Biochemist: The target is the DUF3263 domain-containing protein from Galactobacter caseinivorans, and the binder is an 87-residue minibinder.
Target sequence: MGGGADVDEPVESEAKGPLKAGLSALDQAMLDLEARSSQRPGAKQETIRSTLHMTSAQFYQRLNALIDTEAALAYAPMLVRRLRASREGRLRVPGRPTSG
Starting binder: SEELRKEIREFYEKVIKEYKKVEEEDDLDDDDLLQIRMQLYAAIQFLEDYLNDPDFKSSPDEELIKMYEELMTAYNDVNRRLRRRAQ

The two are predicted to dock like this:
């Protein structure tokens, strides 16, 4: 009397399909980190180094390229629109940085 | 912290050095301007996180404020140049 033949062990077949185009896990982690509403610079720097394995300089360089992609917009639309608007706002209104 | 300040200073110096090369060269193309614009903006964002932290506001650092102002001036200059070339 065999029990439990219903193990859904999908053989994690290495299905030969293109991976879902778009955002890498690293890209998602970068957007998630930037979306946090309250971060101190020291804590943010440590998280970037320990979790993302990059310097803060590298993080911001990559982030600015990332927010111009459609995949990032689809993943985090409010964040990406806010970051794009903030960048655009500096072009139009010289002066004090706005929060946000 | 001192390590974070050192990282900011090093990034600022690298970006400004690259910007000054763009300022000196007569033979620029749009790719050069676009690349330096991206680096300038990244440095600005890094500094803004610093300058807006309450701990740093209670002990202001005039050197960082001056760095920020110089980066903003350079960023605006590069954007102005890109607009003129697009016309």
């Amino acid at each position: 009397m065999g029990g439990g033949a219903d193990v859904d062990e999908p053989v994690e077949s290495e299905a030969k399909g293109p991976l879902k185009a778009g955002l890498s896990a690293l890209d998602q982690a970068m957007l998630d980190l930037e979306a946090r509403s309250s971060q101190r610079p020291g804590a943010k720097q440590e998280t970037i180094r320990s979790t993302l394995h990059m310097t803060s300089a590298q993080f911001y360089q990559r982030l600015n390229a990332l927010i111009d992609t459609e995949a990032a917009l689809a993943y985090a639309p409010m964040l990406v629109r806010r970051l794009r608007a903030s960048r655009e706002g500096r072009l139009r209104v010289p002066g004090r940085p706005t929060s946000g | 912290s001192e390590e974070l300040r050192k990282e900011i200073r090093e990034f600022y110096e690298k970006v400004i050095k690259e910007y000054k090369k763009v300022e000196e060269e007569d033979d620029l193309d749009d790719d050069d301007l676009l690349q330096i614009r991206m680096q300038l903006y990244a440095a600005i964002q890094f500094l803004e996180d610093y300058l807006n932290d309450p701990d740093f506001k209670s002990s202001p650092d005039e050197e960082l404020i001056k760095m920020y102002e110089e980066l903003m001036t350079a960023y605006n200059d590069v954007n102005r140049r890109l607009r003129r070339r697009a016309q």
Every structure and every verdict on binding here comes from computation; nothing has been measured. First design: Gln45→Met/Asp53→Ser, one residue on helix 2 and one in the loop after it. What happens?

Structural biologist: The modelled interface improves, so both replacements are carried forward. Binder Gln45 packs on the target's Tyr60 and hydrogen-bonds to its Asn64; Met45 gives up that bond but packs on both residues. Asp53 loses its contact with Pro41, and Ser53 makes no steady one. Methionine's greasy, flexible chain probably suits Tyr60, though the two edits aren't separated.

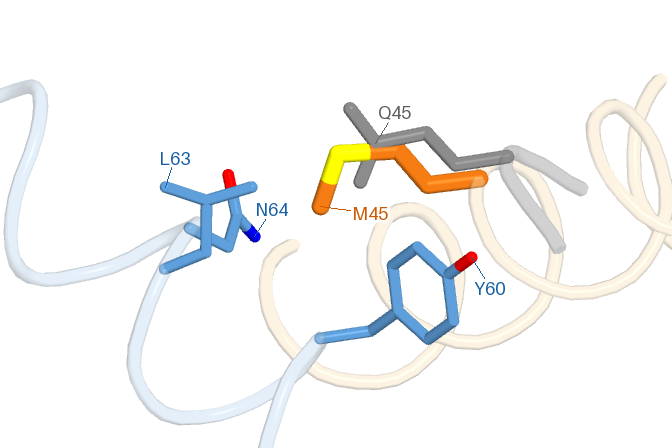
Gln45→Met, with the old side chain in gray, the new one in orange and target residues Tyr60, Leu63 and Asn64 in blue. Each close-up shows one of several predicted models, with close polar atoms joined by dashes; the text counts only contacts that most of the models share.

Biochemist: Next, on helix 2 of that new parent: Ile44→Leu/Phe46→Met.

Structural biologist: This design is predicted to weaken binding severely, and the parent stays. Residue 44 has no steady target contact either way. Phe46 packs on the target's Ser56, Ala57 and Tyr60, while Met46 loses Ala57. Nearby, binder Tyr41 also loses its packing on Asn64 and its hydrogen bond to the backbone of Arg87. Losing the aromatic ring may be part of the cause.

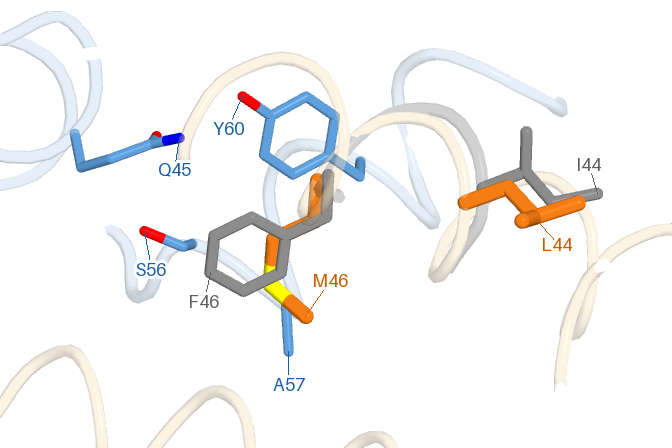
Phe46→Met and Ile44→Leu beside target residues Gln45, Ser56, Ala57 and Tyr60.

Biochemist: Tyr41→Lys/Tyr75→Trp, on helices 2 and 4?

Structural biologist: The modelled interface deteriorates badly, so neither is kept. In the parent, Tyr41 packs on Asn64 and Arg87 and hydrogen-bonds to the backbone of Arg87, while Tyr75 only grazes Arg87. The new complex has no reliable predicted placement, so its contacts can't be read. Putting lysine near Arg87 sets two positive charges close together, a plausible handicap.

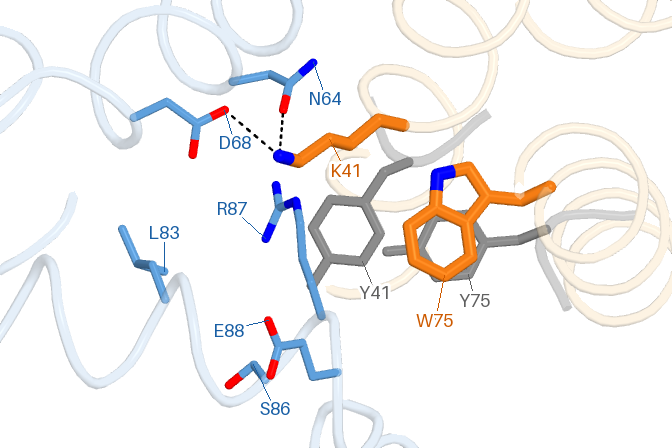
Tyr41→Lys and Tyr75→Trp, with target residues Asn64, Asp68, Leu83, Ser86, Arg87 and Glu88.

Biochemist: Asp27→Asn/Asp49→Val, the first in a loop and the second on helix 2?

Structural biologist: Binding is predicted to weaken greatly, and the parent is unchanged. Asp27 has no steady contact before or after. Asp49 forms a salt bridge with the target's Lys44 and a hydrogen bond to Tyr60, despite sitting close to the like-charged Glu34. Val49 packs on Pro41 instead. An uncharged side chain can't replace the salt bridge, which probably contributes to the loss.

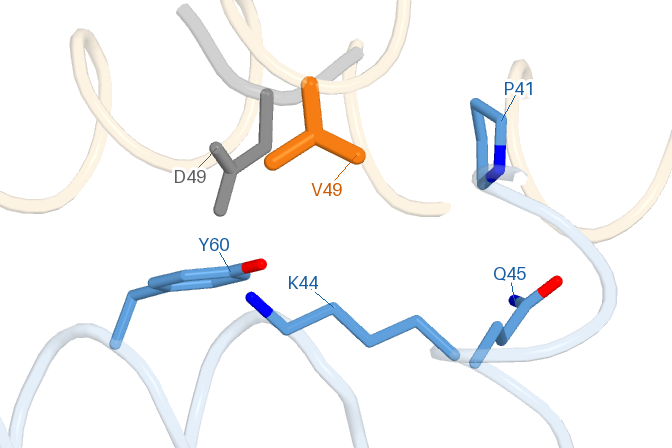
Asp49→Val near target residues Pro41, Lys44, Gln45 and Tyr60.

Biochemist: Now a triple: Phe11→Met on helix 1, with Met38→Thr/Tyr41→Ile on helix 2.

Structural biologist: The modelled interface deteriorates heavily; all three are dropped. Phe11 packs on the target's Ala57 and Gln61. Met38 packs on Asn64 and Ala65, and its backbone hydrogen-bonds to Asn64. Tyr41 holds Asn64 and Arg87. The model can't place the variant dependably, so the damage can't be assigned, but three contacting side chains change at once.

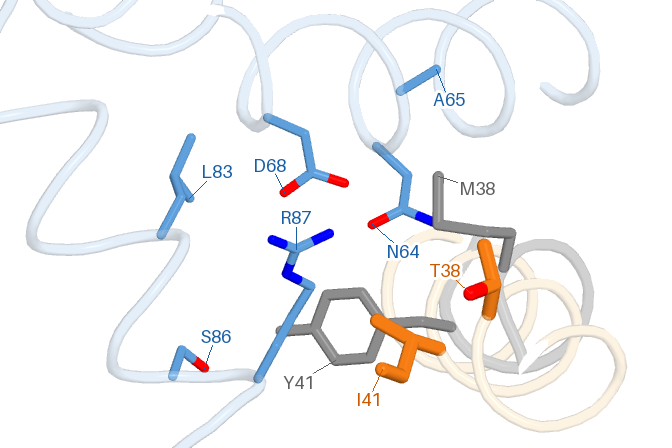
Tyr41→Ile and Met38→Thr, with target residues Asn64, Ala65, Asp68, Leu83, Ser86 and Arg87.

Biochemist: What about Asn52→Leu/Glu69→Asp, near the end of helix 2 and on helix 4?

Structural biologist: A large predicted loss of binding, so the parent remains. Neither original residue has a steady target contact. Leu52 just brushes Pro41, and Asp69 touches nothing steadily. The contacts don't explain the size of this drop.

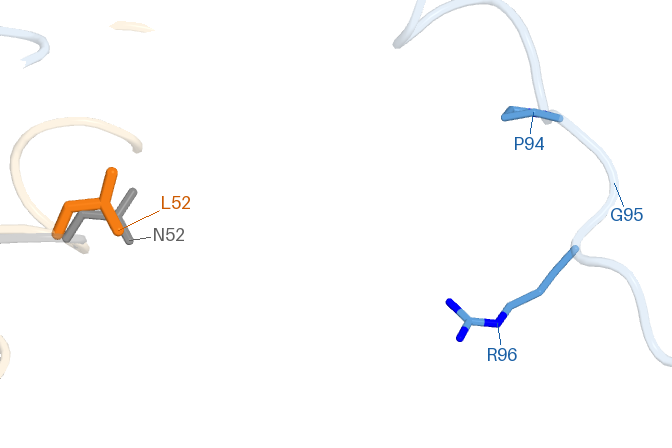
Asn52→Leu, with target residues Pro94, Gly95 and Arg96.

Biochemist: Asp29→Thr/Tyr41→Glu, in a loop and on helix 2?

Structural biologist: This pair is predicted to strengthen binding, and both join the parent. Residue 29 makes no steady contact in either form. Glu41 keeps Tyr41's packing on Asn64 and Arg87, trading the hydrogen bond to Arg87's backbone for one to Asn64. Meanwhile Ile44 gains packing on Arg90, and Met38 loses its packing on Asn64 and Ala65. A negative charge near Arg87 is a likely advantage where lysine would be a liability.

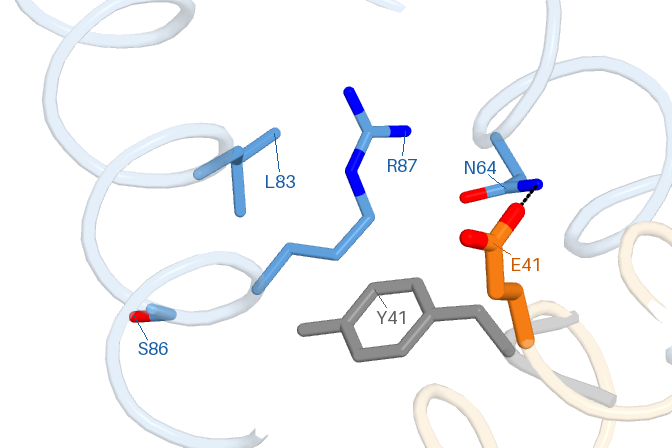
Tyr41→Glu beside target residues Asn64, Leu83, Ser86 and Arg87.

Biochemist: With Glu41 in the parent, consider Tyr50→Glu/Lys57→Ile, on helices 2 and 3.

Structural biologist: The modelled interface deteriorates sharply, and neither replacement survives. Residue 50 only grazes Pro41 in both forms, and residue 57 contacts nothing steadily. Yet the whole pose shifts: Met45 loses Tyr60, while Tyr75 and Asn79 lose Leu91. The local contacts don't say which edit causes that.

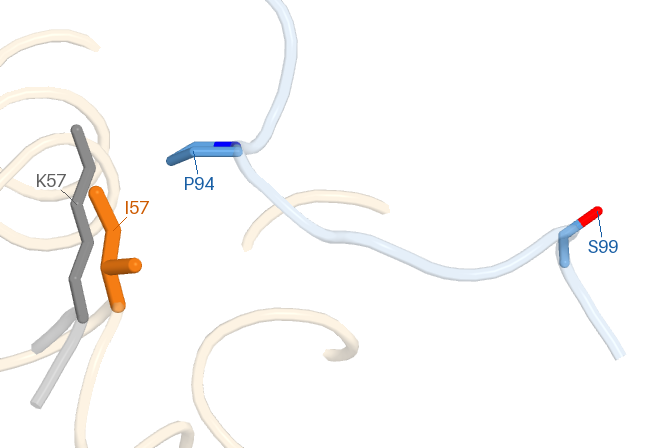
Lys57→Ile, with target residues Pro94 and Ser99.

Biochemist: Met45→Gln/Asn52→Gly, both on helix 2?

Structural biologist: Predicted binding weakens, plainly though not drastically, and the parent holds. Met45 packs on Tyr60, Leu63 and Asn64; Gln45 keeps only Tyr60. Residue 52 has no steady contact either way, and the pose moves. A polar side chain is probably a poorer match for Leu63, in line with the earlier gain from methionine.

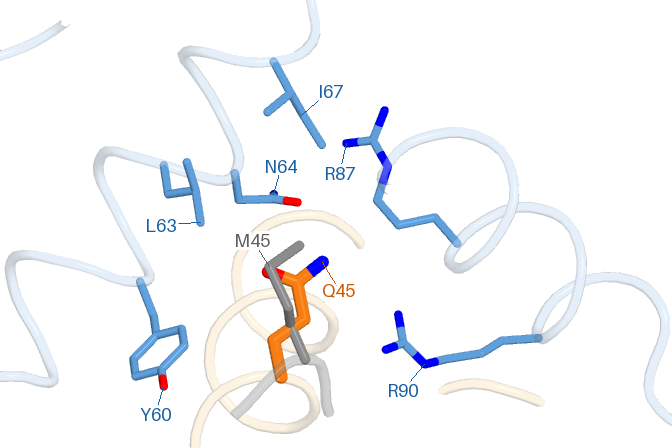
Met45→Gln among target residues Tyr60, Leu63, Asn64, Ile67, Arg87 and Arg90.

Biochemist: Glu41→Thr/Ala42→Phe, neighbours on helix 2?

Structural biologist: The modelled interface gets far worse, so both are discarded. Glu41 bonds to Asn64 and packs against Arg87, while Ala42 packs on Tyr60 and Gln61. No trustworthy pose emerges for the variant. Phenylalanine is much bulkier than alanine and may not fit, but threonine also removes Glu41's charge, so the blame can't be divided.

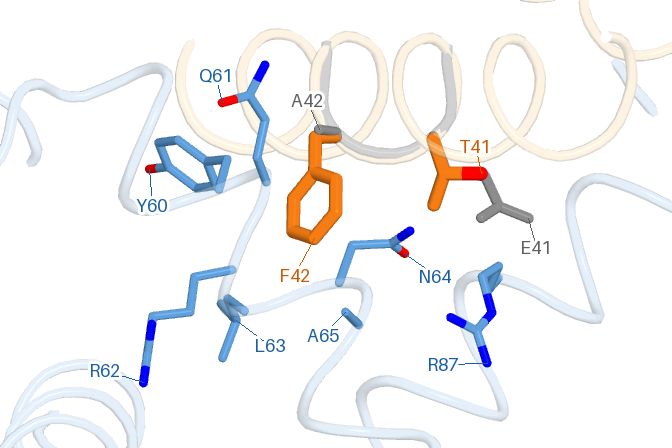
Glu41→Thr and Ala42→Phe laid onto the parent's pose, with target residues Tyr60, Gln61, Arg62, Leu63, Asn64, Ala65 and Arg87.

Biochemist: Lys57→Glu/Tyr68→Leu, on helices 3 and 4?

Structural biologist: Predicted binding is essentially unchanged, and the parent is retained. Residue 57 again has no steady contact. Tyr68 packs on the target's Arg96, and Leu68 doesn't, so that contact appears to matter little.

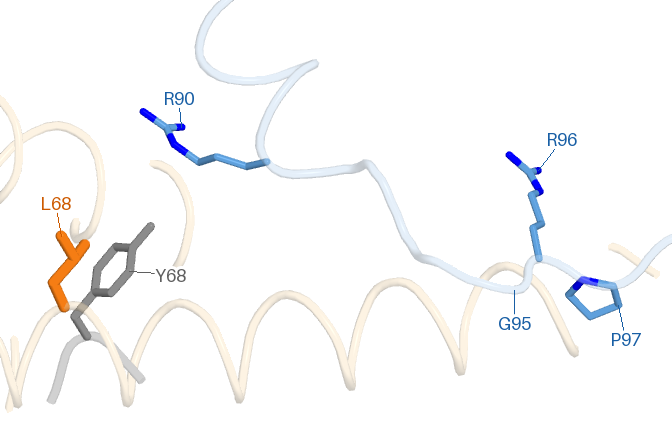
Tyr68→Leu near target residues Arg90, Gly95, Arg96 and Pro97.

Biochemist: Ala42→Ser/Ser53→Thr, on helix 2 and in the following loop?

Structural biologist: Again there is no real change in the modelled interface, and neither is adopted. Ser42 keeps alanine's packing on Tyr60 and Gln61 and adds a hydrogen bond to Tyr60's backbone. Ser53, which now packs on Pro41 in the parent, does so equally as threonine. Both swaps are small, which may be why they are tolerated.

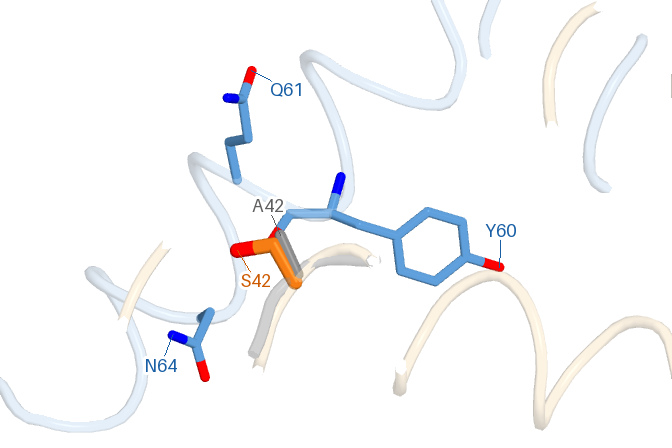
Ala42→Ser beside target residues Tyr60, Gln61 and Asn64.

Biochemist: Asp49→Val returns, this time with Leu51→Ser, also on helix 2.

Structural biologist: The design is predicted to weaken binding, and the parent stays put. Val49 still packs on Tyr60 but loses the hydrogen bond to it and the salt bridge with Lys44. Binder Asp55 gains a salt bridge with Arg40, evidently not enough to compensate. Residue 51 makes no steady contact in either form. Two different pairings with Val49 have now declined, which hints that the aspartate's charge matters.

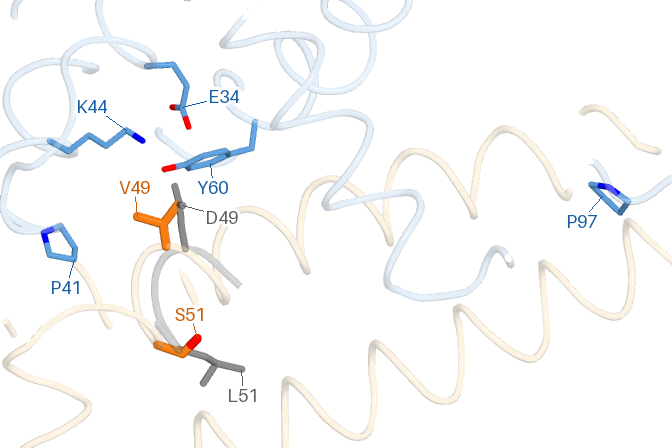
Asp49→Val and Leu51→Ser, with target residues Glu34, Pro41, Lys44, Tyr60 and Pro97.

Biochemist: Phe11→Asn/Glu41→Leu/Pro54→Trp, spread over helices 1, 2 and 3?

Structural biologist: A steep deterioration in the modelled interface; none is kept. Phe11 packs on Ala57 and Gln61, Glu41 engages Asn64 and Arg87, and Pro54 merely grazes Arg40. The variant's placement is too uncertain to read. Asparagine gives up the aromatic ring and leucine the negative charge, so either could contribute.

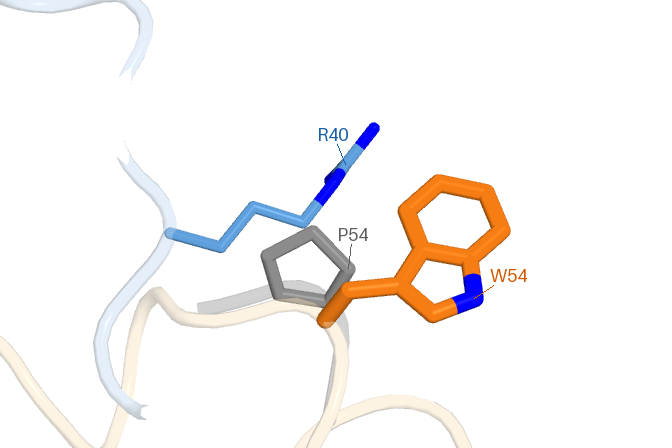
Pro54→Trp laid onto the parent's pose, with target residue Arg40.

Biochemist: Phe11→Tyr/Tyr50→Glu, on helices 1 and 2?

Structural biologist: Binding is predicted to weaken dramatically, and the parent survives. Tyr11 retains phenylalanine's packing on Ala57 and Gln61. Glu50 loses the faint touch on Pro41, and the pose shifts. Glu50 has now appeared in two sharp declines, which makes it suspect, but the added hydroxyl at position 11 isn't cleared.

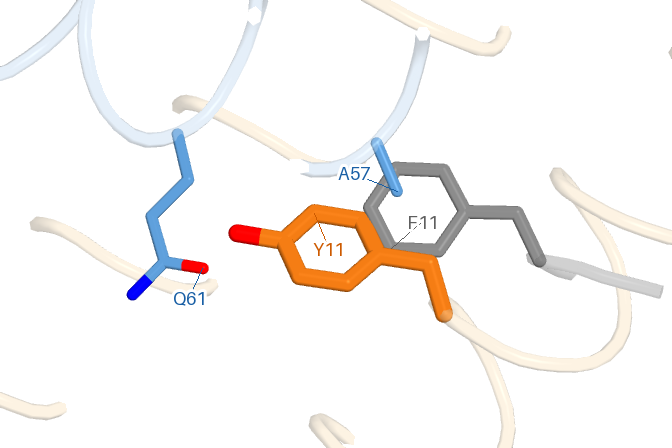
Phe11→Tyr against target residues Ala57 and Gln61.

Biochemist: Pro54→Glu/Asp55→Glu on helix 3, with Glu69→Arg on helix 4?

Structural biologist: The modelled interface improves, and all three enter the parent. Glu55 packs on Pro41, where Asp55 has no steady contact; its longer side chain may help it reach. Glu54 loses proline's slight touch on Arg40, and residue 69 contacts nothing steadily before or after. The pose also shifts, so the gain can't be pinned on one edit.

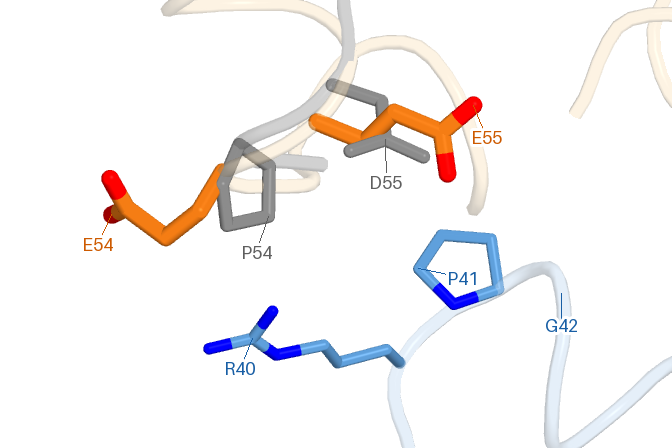
Pro54→Glu and Asp55→Glu near target residues Arg40, Pro41 and Gly42.

Biochemist: On this updated parent, Phe11→Ile/Tyr75→Phe, on helices 1 and 4?

Structural biologist: Predicted binding falls a long way, so the parent is kept. Ile11 holds Ala57 but loses Gln61. Phe75 keeps tyrosine's packing on Arg90 and Leu91. The visible loss is at position 11, where an aromatic ring may be needed, though losing Tyr75's hydroxyl could also matter.

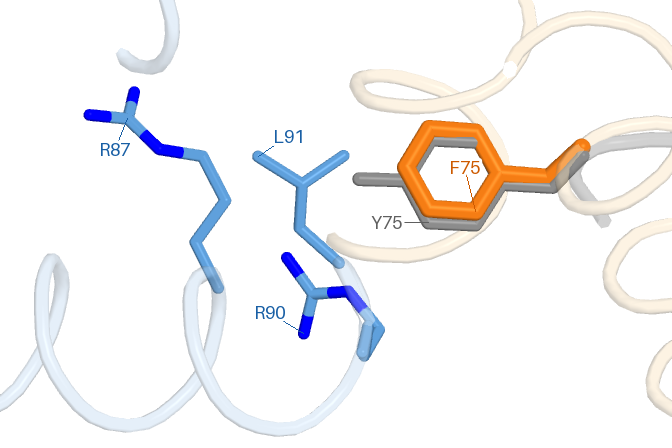
Tyr75→Phe with target residues Arg87, Arg90 and Leu91.

Biochemist: Leu4→Ala/Tyr75→Gln, again on helices 1 and 4?

Structural biologist: The modelled interface deteriorates, and the parent is unchanged. Ala4 keeps the target's Gln45 but loses Pro41; Gln75 keeps Leu91 but loses Arg90. The pose shifts, and Tyr50 and Ser53 also come off Pro41. Both new side chains offer less nonpolar surface, a likely drawback.

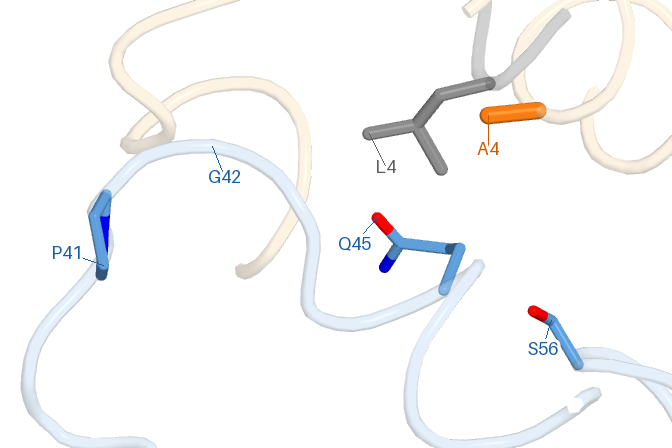
Leu4→Ala beside target residues Pro41, Gly42, Gln45 and Ser56.

Biochemist: Met38→Leu on helix 2, with Tyr75→His/Arg83→Lys on helix 4?

Structural biologist: This triple is predicted to weaken binding severely, and it is rejected. His75 only skims Arg90 and Leu91, where Tyr75 packs firmly. Lys83 loses arginine's packing on Pro94, and Leu38 keeps just a trace of contact with Asn64. Histidine's smaller ring may be part of the problem, but the three aren't separable.

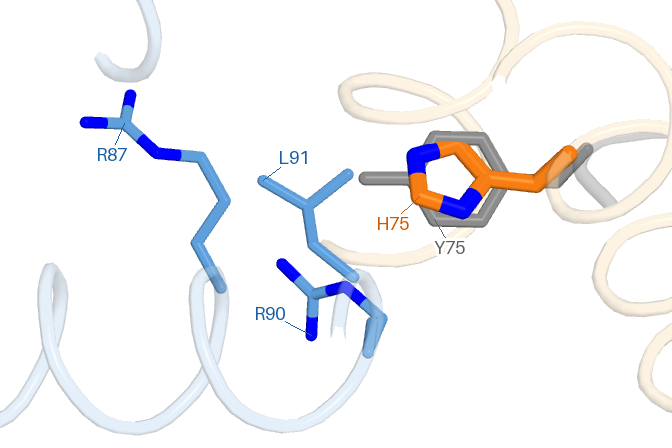
Tyr75→His with target residues Arg87, Arg90 and Leu91.

Biochemist: Which design is best overall?

Structural biologist: The one carrying Asp29→Thr, Tyr41→Glu, Gln45→Met, Asp53→Ser, Pro54→Glu, Asp55→Glu and Glu69→Arg. It is predicted to bind far better than the starting binder.
Best design: SEELRKEIREFYEKVIKEYKKVEEEDDLTDDDLLQIRMQLEAAIMFLEDYLNSEEFKSSPDEELIKMYRELMTAYNDVNRRLRRRAQ

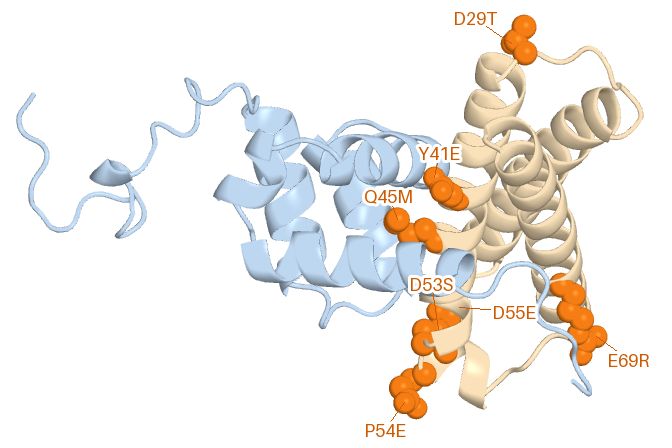
The whole complex, with the target in pale blue, the binder in pale orange and the side chains that differ from the start as orange spheres.

Biochemist: So what does this target want from a binder?

Structural biologist: The predictions favor a nonpolar core flanked by well-placed negative charges. Phe11 and Phe46 cover Ala57, with Phe46 also on Tyr60; every replacement tried at either falls in a much weaker design. Met45 suits Tyr60 and Leu63 better than glutamine does, in both directions tested. Position 42 favors something small: serine passes, while phenylalanine appears in a failure.

For charge, Glu41 suits the Asn64 and Arg87 site, and Asp49 pairs with Lys44. Glu48 forms a salt bridge with Arg90 and is never varied. At the edges, Leu4 and Tyr50 lie against Pro41, and Tyr75 against Arg90 and Leu91; all their replacements sit in weaker designs.

What to avoid is lysine near Arg87, valine in place of Asp49, and glutamate at 50. Each was tested only alongside other edits, so these are leanings rather than proofs. Contacts aren't everything, either: the design with Leu52 drops sharply for no visible reason, while losing Tyr68's contact with Arg96 costs almost nothing.